The site on this DUF2147 domain-containing protein posed a problem of mixed chemistry: a binder had to accommodate aromatic and aliphatic side chains on strands and a loop, with charged groups close by.

Target sequence: MKKRTKSVLLSALAATFFTTQSVLASMTPVGLWKTIDEDTNEAKSYVRIVENNGVLSGTIETLLNKDKQNAVCSQCSGDKKDQPILGMTIIDNVIDSGDGSWEDGQILDPNNGKSYTVRLTTQDAGEKLEVRGYIGFFYRNQYWLRVE

Starting minibinder, 79 residues: QPPPIDPEEYFTPKKVEKAIKLMREKLKKNPNIEYDDLLFEIFLDNPELLEFDGLSEEQKMQVYRYIYEILKEVFEELR

A model of the two together, with the target as the first chain:
């Protein structure tokens, strides 16, 4: 009797743990995101956001414009100047602020080489990402669509 | 809470004049731009306009609110 009861409890706990982990990941910015060009409303790229020790970073995995596969960040500074946009890390140092948003990091726009303080907020049950870029008090939103 | 500051010491009349010139130029190219987007573009391209040495974050917010209010009046006149 003791061995059966312990085995059932351990299996239930393991199942609960895996389910909880999957739900938390889908409700965070972690995943693959389709980015939208603000001027044309067309899909522009896929950005993968990953977490390492509570810190988010994001990398351009795919450029959807077949004519821009070899584009470089000509306006970037430092180590990113003239580097390929495909494969570039554009989101860095974003952390959970504890209120349903992830903040205090930076997002780089490779088209103009400028970085902004960023806030990331998942919306629509994790299917949409509000990407808010700041210059001081002033901000602009973009909305990305979950792929994974 | 930090003491009140005089926003005109930081967003000076010279900066106001530059911002107004930039607002005119951008409105000519995009007459339907929203005010918040117009300000974002101006300060993106001209970050020196928001350099406020020696202020706390709360004091910077006082200057930002001042900028938003005074330029809104100009924006409405230029449209």
């Amino acid at each position: 009797m003791k061995k059966r009861t312990k085995s059932v409890l351990l299996s239930a706990l393991a199942a609960t743990f895996f389910t909880t982990q999957s739900v938390l990941a889908s409700m965070t910015p972690v995943g693959l995101w389709k980015t939208i060009d603000e001027d044309t409303n067309e899909a522009k790229s896929y950005v993968r956001i990953v977490e390492n020790n509570g810190v988010l970073s994001g990398t351009i995995e795919t450029l959807l414009n077949k004519d821009k596969q070899n584009a470089v960040c000509s306006q970037c500074s430092g180590d990113k100047k003239d580097q390929p946009i495909l494969g570039m890390t554009i989101i860095d140092n974003v952390i959970d602020s504890g209120d349903g948003s992830w903040e205090d990091g930076q997002i780089l726009d490779p088209n103009n080489g400028k970085s902004y303080t960023v806030r990331l907020t998942t919306q629509d049950a994790g299917e949409k990402l509000e990407v808010r870029g700041y210059i001081g008090f002033f901000y602009r939103n973009q909305y990305w669509l979950r792929v994974e | 809470q930090p003491p009140p500051i005089d926003p005109e010491e930081y967003f000076t009349p010279k900066k106001v004049e530059k911002a107004i010139k930039l607002m005119r130029e951008k409105l000519k190219k995009n007459p339907n731009i929203e005010y918040d987007d117009l300000l974002f573009e101006i300060f993106l391209d001209n970050p020196e306009l928001l350099e406020f040495d020696g202020l706390s974050e709360e004091q910077k917010m006082q200057v930002y609110r001042y900028i938003y209010e005074i330029l809104k009046e100009v924006f409405e006149e230029l449209r």

All structures and binding outcomes were computed rather than measured. Each variant carried swaps in the binder and was compared with the template, meaning the best design up to that point.

The first variant combined L39F in helix 2 with Y64V in helix 3. Binder Leu39 had rested on target Phe138, and Tyr64 on target Gly136 and Phe137. Predicted binding was far worse, and no reliable complex emerged. Added bulk at 39 or the missing ring at 64 may have spoiled the fit around this target loop.

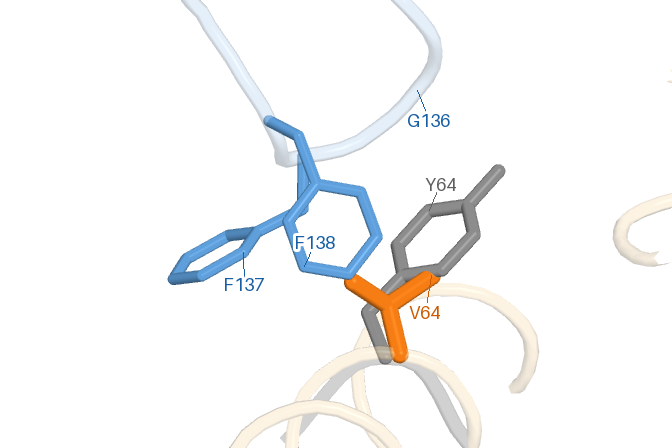
Y64V is overlaid on the template's pose near target Gly136, Phe137 and Phe138, with the old side chain gray, the new one orange and target residues blue. These views use one predicted model apiece and draw its polar contacts as dashes; the text follows the consensus of the predictions, so the two can differ.

D37S, F43Y and D45M all fell in helix 2. Binder Asp37 had grazed target Arg140, Phe43 had lain against target Phe138, and Asp45 had formed a salt bridge with target Lys114. Under these swaps, computed affinity dropped sharply, and the binder could not be placed with confidence. Removing the charge pair or adding a hydroxyl to a nonpolar contact could have been responsible.

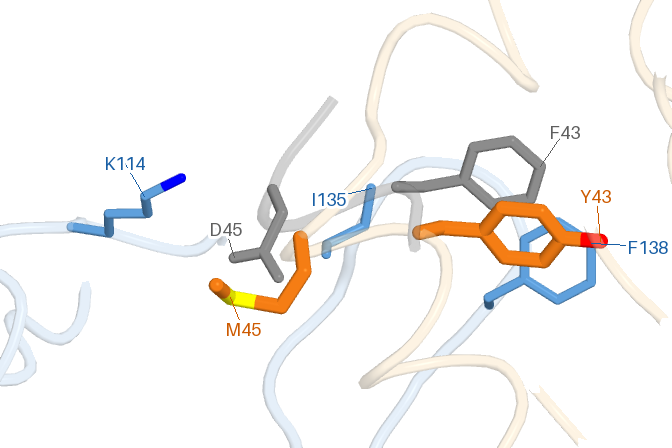
F43Y and D45M are shown with target Lys114, Ile135 and Phe138.

Next came F40M, E41Y and M61I. Binder Phe40 had nestled among target Tyr116, Tyr134, Ile135, Phe138, Tyr139 and Arg140, while Glu41 paired with that arginine and Met61, in helix 3, touched target Phe137. This variant was predicted to be a much weaker binder, with no dependable pose. Flexible methionine may have been a poor substitute for so well surrounded a ring.

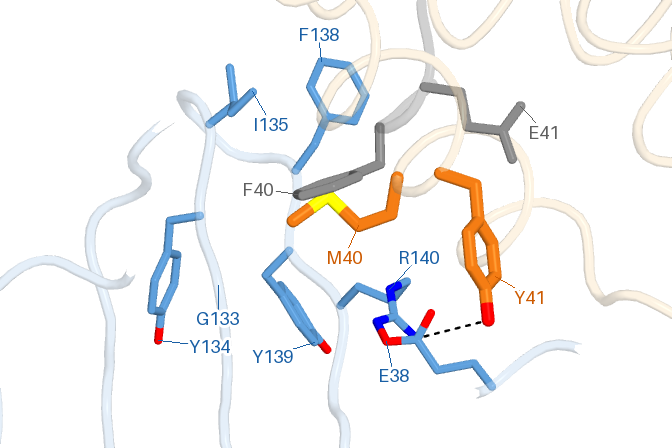
F40M and E41Y are shown with target Glu38 and the stretch from Gly133 to Arg140.

F40I, F43Y and Y64F altered the binder rings lying in that pocket, on target Phe138 and on target Gly136 and Phe137, respectively. Given these swaps, the binder was expected to bind far less well, and its position was unresolved. Branched isoleucine may have filled the pocket poorly, though either hydroxyl change could have contributed.

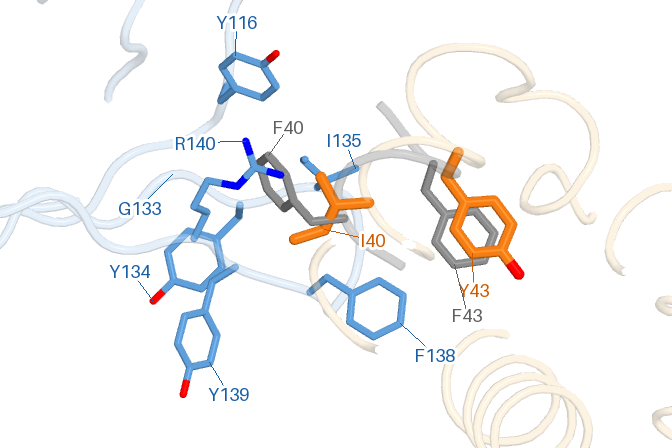
F40I and F43Y are shown with target Tyr116, Ile135, Phe138 and their neighbours.

D36S, D37T and E41Y replaced acidic residues in helix 2. Binder Asp36 had lacked a steady contact, Asp37 had brushed target Arg140, and Glu41 had formed a salt bridge with it. The prediction was better, and this variant became the template. Binder Ser36 touched target Tyr139 and hydrogen-bonded to its backbone, Thr37 settled against target Arg140, and Tyr41 lay on that arginine, hydrogen-bonding to it and to target Glu38. Binder Leu44 lost a backbone hydrogen bond to target Lys114. Close packing and neutral hydrogen bonds apparently outweighed the salt bridge, which may have been worth little when exposed to water.

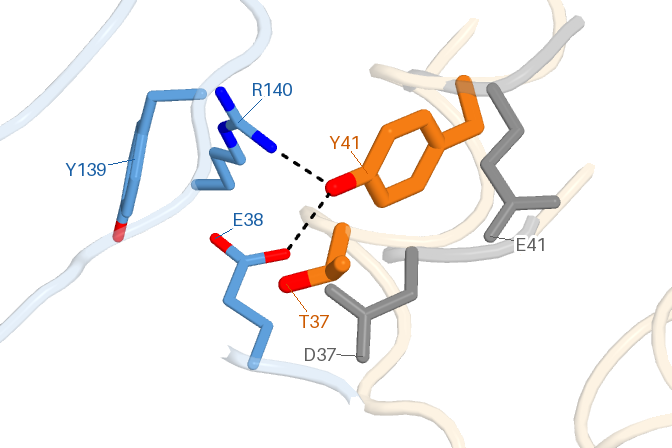
E41Y and D37T are shown with target Glu38, Tyr139 and Arg140.

P2S near the amino terminus, R24K in helix 1 and I70V in helix 3 changed binder residues without steady target contacts. Modelled affinity held roughly steady, and the template was kept. The new residues also stayed clear of the target, which probably explained the tolerance, although the backbone bond from binder Leu44 to target Lys114 returned.

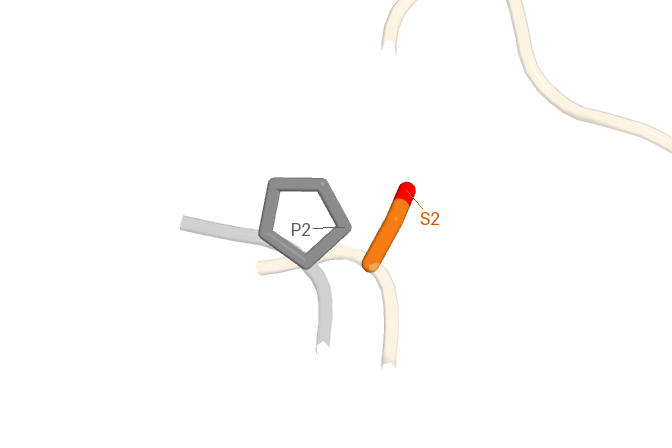
P2S is shown, with no target residue near enough to draw.

S56D, in a loop, was paired with I70V, again at binder positions away from the interface. The variant was predicted to be about as good a binder as the template and was not adopted. Neither new residue engaged the target, and the same Leu44 bond reappeared without evident benefit.

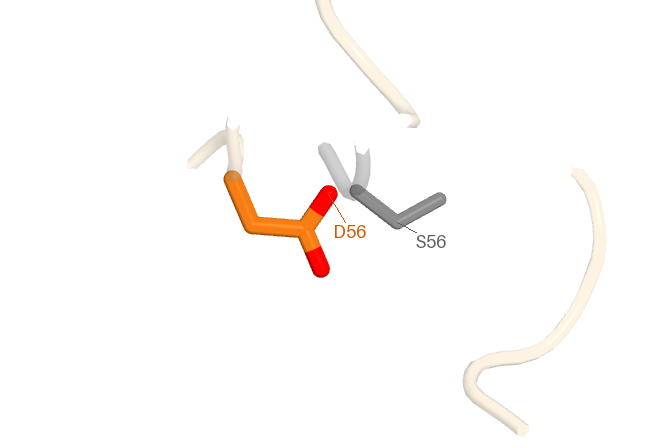
S56D is shown, with no target residue within drawing range.

S36D and Y41E restored starting residues, alongside L39M. Binder Ser36 had bonded to the target Tyr139 backbone, Leu39 had touched target Phe138, and Tyr41 had engaged target Glu38 and Arg140. The binder was expected to bind less well. Binder Asp36 and Met39 still touched their partners and Glu41 regained its salt bridge, but the hydrogen bonds to target Tyr139 and Glu38 disappeared. That loss plausibly mattered, although binder contacts with target Phe137 and Phe138 also rearranged.

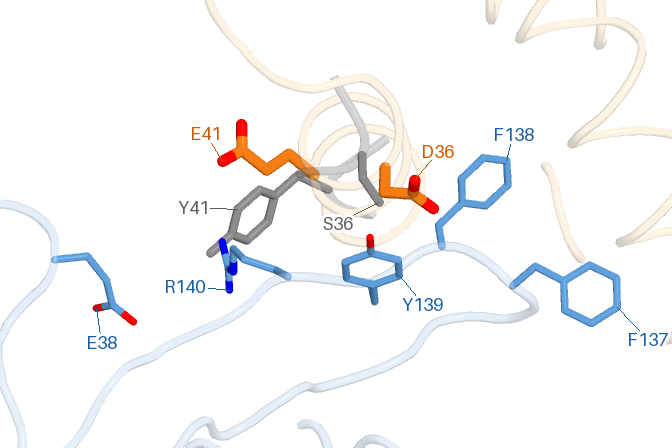
S36D and Y41E are shown with target Glu38, Tyr139 and Arg140.

F40I and F43I replaced the binder's pocket-filling ring and its neighbour on target Phe138. Predicted binding was much worse, with no credible complex. Isoleucine preserved hydrophobicity, so flat shape and reach were probably what one or both positions needed.

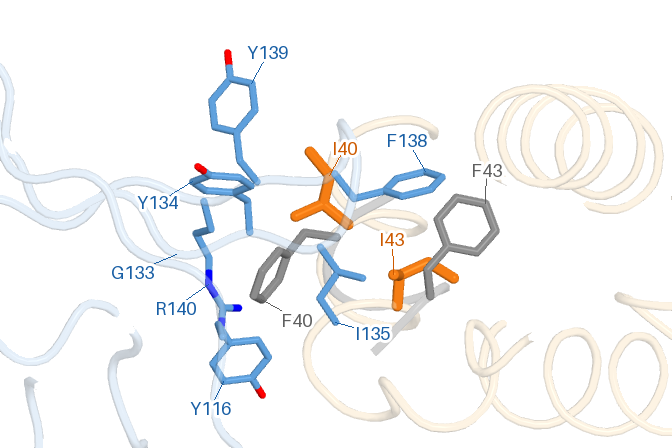
F40I and F43I are shown with target Tyr116, Ile135, Phe138 and Tyr139.

L44Y in helix 2 was combined with R65K and I70V in helix 3. Binder Leu44 had touched target Lys114, Tyr116 and Ile135, whereas the other two had no steady partners. Computed affinity went up, and all three swaps entered the template. Binder Tyr44 packed against target Asn112 and Tyr116 and hydrogen-bonded to target Asp109 and Asn112, while Lys65 reached target Phe137. A hydroxyl-tipped ring seemed suited to this boundary between aromatic and polar surface, though Lys65 may have shared the credit.

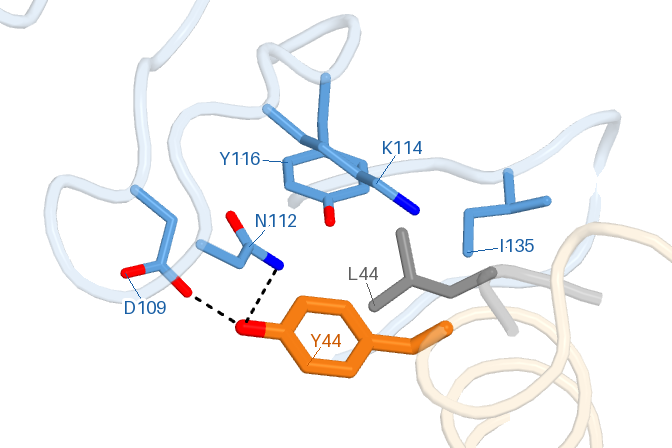
L44Y is shown with target Asp109, Asn112, Lys114, Tyr116 and Ile135.

The following variant carried L39Q, F40V and Y68A. Binder Leu39 had touched target Phe138, Phe40 had filled the pocket, and Tyr68, in helix 3, had covered target Phe137 and Phe138. It was predicted to be a far weaker binder. The pose shifted: binder Gln39 stayed on target Phe138, but Val40 no longer reached target Gly133, Tyr134, Ile135 or Arg140, and Ala68 lost contact. Binder hydrogen bonds to target Tyr139 and Asp109 also vanished, suggesting that the large rings had helped position the helices.

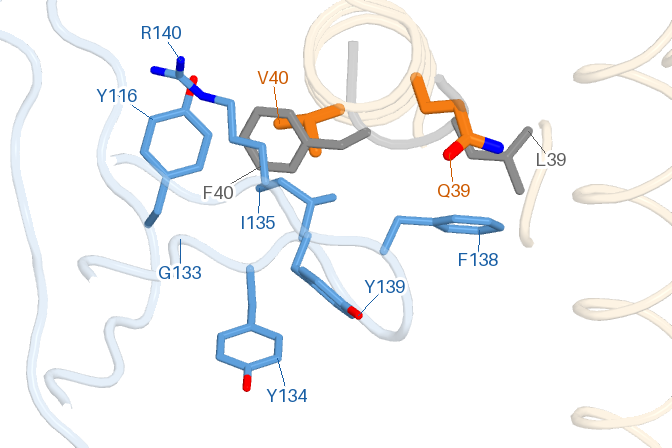
F40V and L39Q are shown with target Tyr116, Ile135, Phe138 and Tyr139.

Y64R, K65I and I67R remodelled helix 3, where binder Tyr64 had spanned target Gly136 to Phe138, Lys65 had touched target Phe137, and Ile67 had touched target Phe138. The binder was expected to bind much less well, and no trustworthy pose resulted. The arginines likely brought uncompensated charge onto a nonpolar surface.

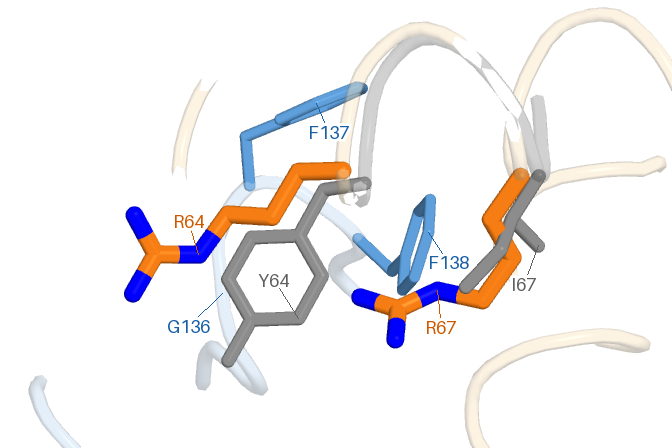
Y64R and I67R are overlaid on the template's pose beside target Gly136, Phe137 and Phe138.

K14E in helix 1 accompanied S36L. Binder Lys14 had no steady partner, while Ser36 had touched target Tyr139 and bonded to its backbone. The prediction was far better, and both swaps were carried forward. Binder Leu36 gave up the hydrogen bond but packed against target Phe137 and Tyr139, and Pro47 met target Lys114. Burial of aromatic surface by leucine was the likeliest cause, although Glu14, still out of contact, was never tested alone.

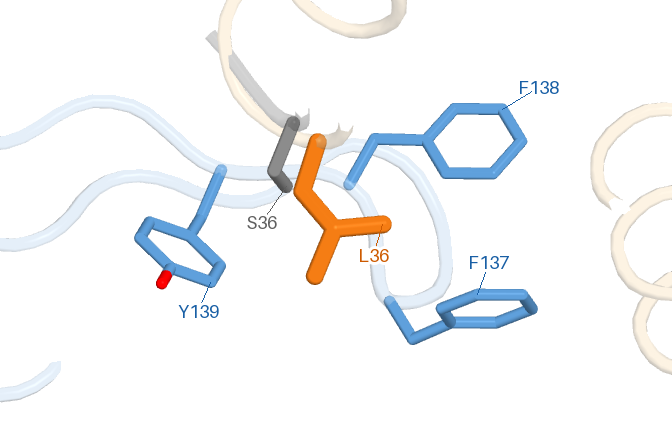
S36L is shown with target Phe137, Phe138 and Tyr139.

T37D and Y41E returned acids to helix 2. In this template, binder Thr37 had bonded to the target Tyr139 backbone, and both it and Tyr41 had rested on target Arg140. Modelled affinity fell steeply. Binder Glu41 formed its salt bridge, but Asp37 lost the hydrogen bond and only grazed the arginine, while Leu36 left target Phe137 and Phe40 left target Phe138. Charge pairing again seemed a poor replacement for packing.

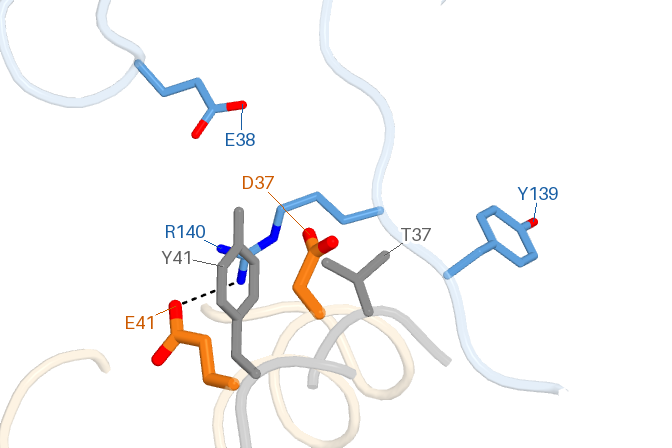
T37D and Y41E are shown with target Glu38, Tyr139 and Arg140.

L36Y, F43Y and L50W enlarged binder side chains. Leu36 had touched target Phe137 and Tyr139, Phe43 had touched target Phe138, and Leu50, in a loop, had skimmed target Ile135. This variant was predicted to be a much weaker binder. Binder Tyr36 added target Phe138 to its contacts, Tyr43 moved from that ring to target Ile135, and Trp50 found no steady partner. The extra bulk may have disturbed the fit, though the contacts did not clearly explain so large a loss.

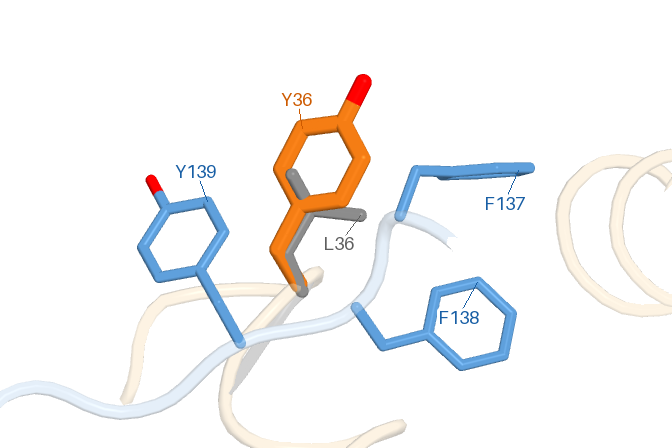
L36Y is shown with target Phe137, Phe138 and Tyr139.

F40G, Y64L and K65D changed the binder's pocket ring, its ring across target Gly136 to Phe138, and a lysine that now only brushed target Phe137. Binding was expected to be far poorer. Binder Gly40 scarcely met the pocket, Leu64 retained only target Phe138, Asp65 remained marginal, and Thr37 lost its bond to target Tyr139. An emptied pocket and a less covered loop probably accounted for the decline.

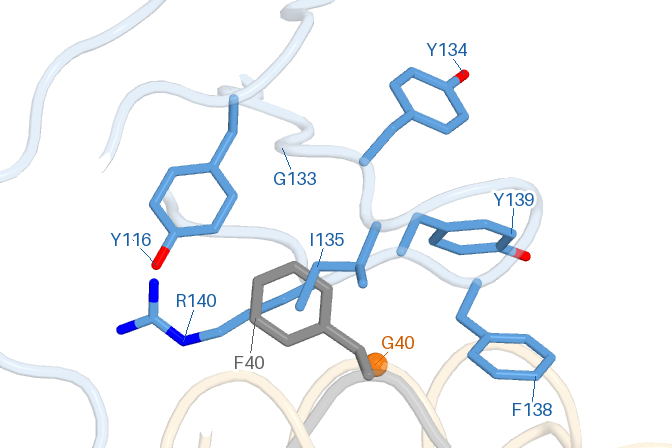
F40G is shown with target Tyr116, Ile135, Phe138, Tyr139 and Arg140.

The best design carried K14E, D36L, D37T, E41Y, L44Y, R65K and I70V. It had a confidently modelled interface and was predicted to bind far better than the starting minibinder.

Final sequence: QPPPIDPEEYFTPEKVEKAIKLMREKLKKNPNIEYLTLLFYIFYDNPELLEFDGLSEEQKMQVYKYIYEVLKEVFEELR

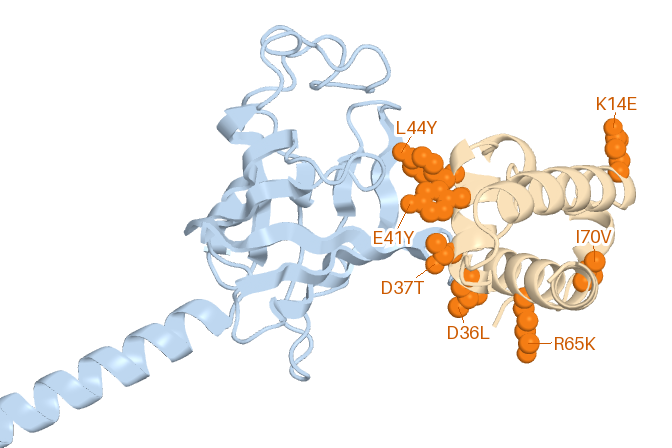
The final complex is shown with the target pale blue, the binder pale orange and side chains that differ from the start as orange spheres.

For this target, the predictions favored a binder with phenylalanine at 40, filling the pocket formed by target Gly133 to Ile135 and Phe138 to Arg140. Around target Phe137 and Phe138, they favored retaining binder Leu39, Phe43, Met61, Tyr64, Ile67 and Tyr68. At the margins they preferred leucine at 36 against target Phe137 and Tyr139, threonine at 37 bonding to the target Tyr139 backbone, tyrosine at 41 on target Arg140, and tyrosine at 44 between target Tyr116 and Asp109. They disfavored nonaromatic residues at 40, tyrosine or isoleucine at 43, acids at 36, 37 and 41, and arginines facing the target's phenylalanines. Because swaps were always made in groups, these preferences remained inferences about individual positions.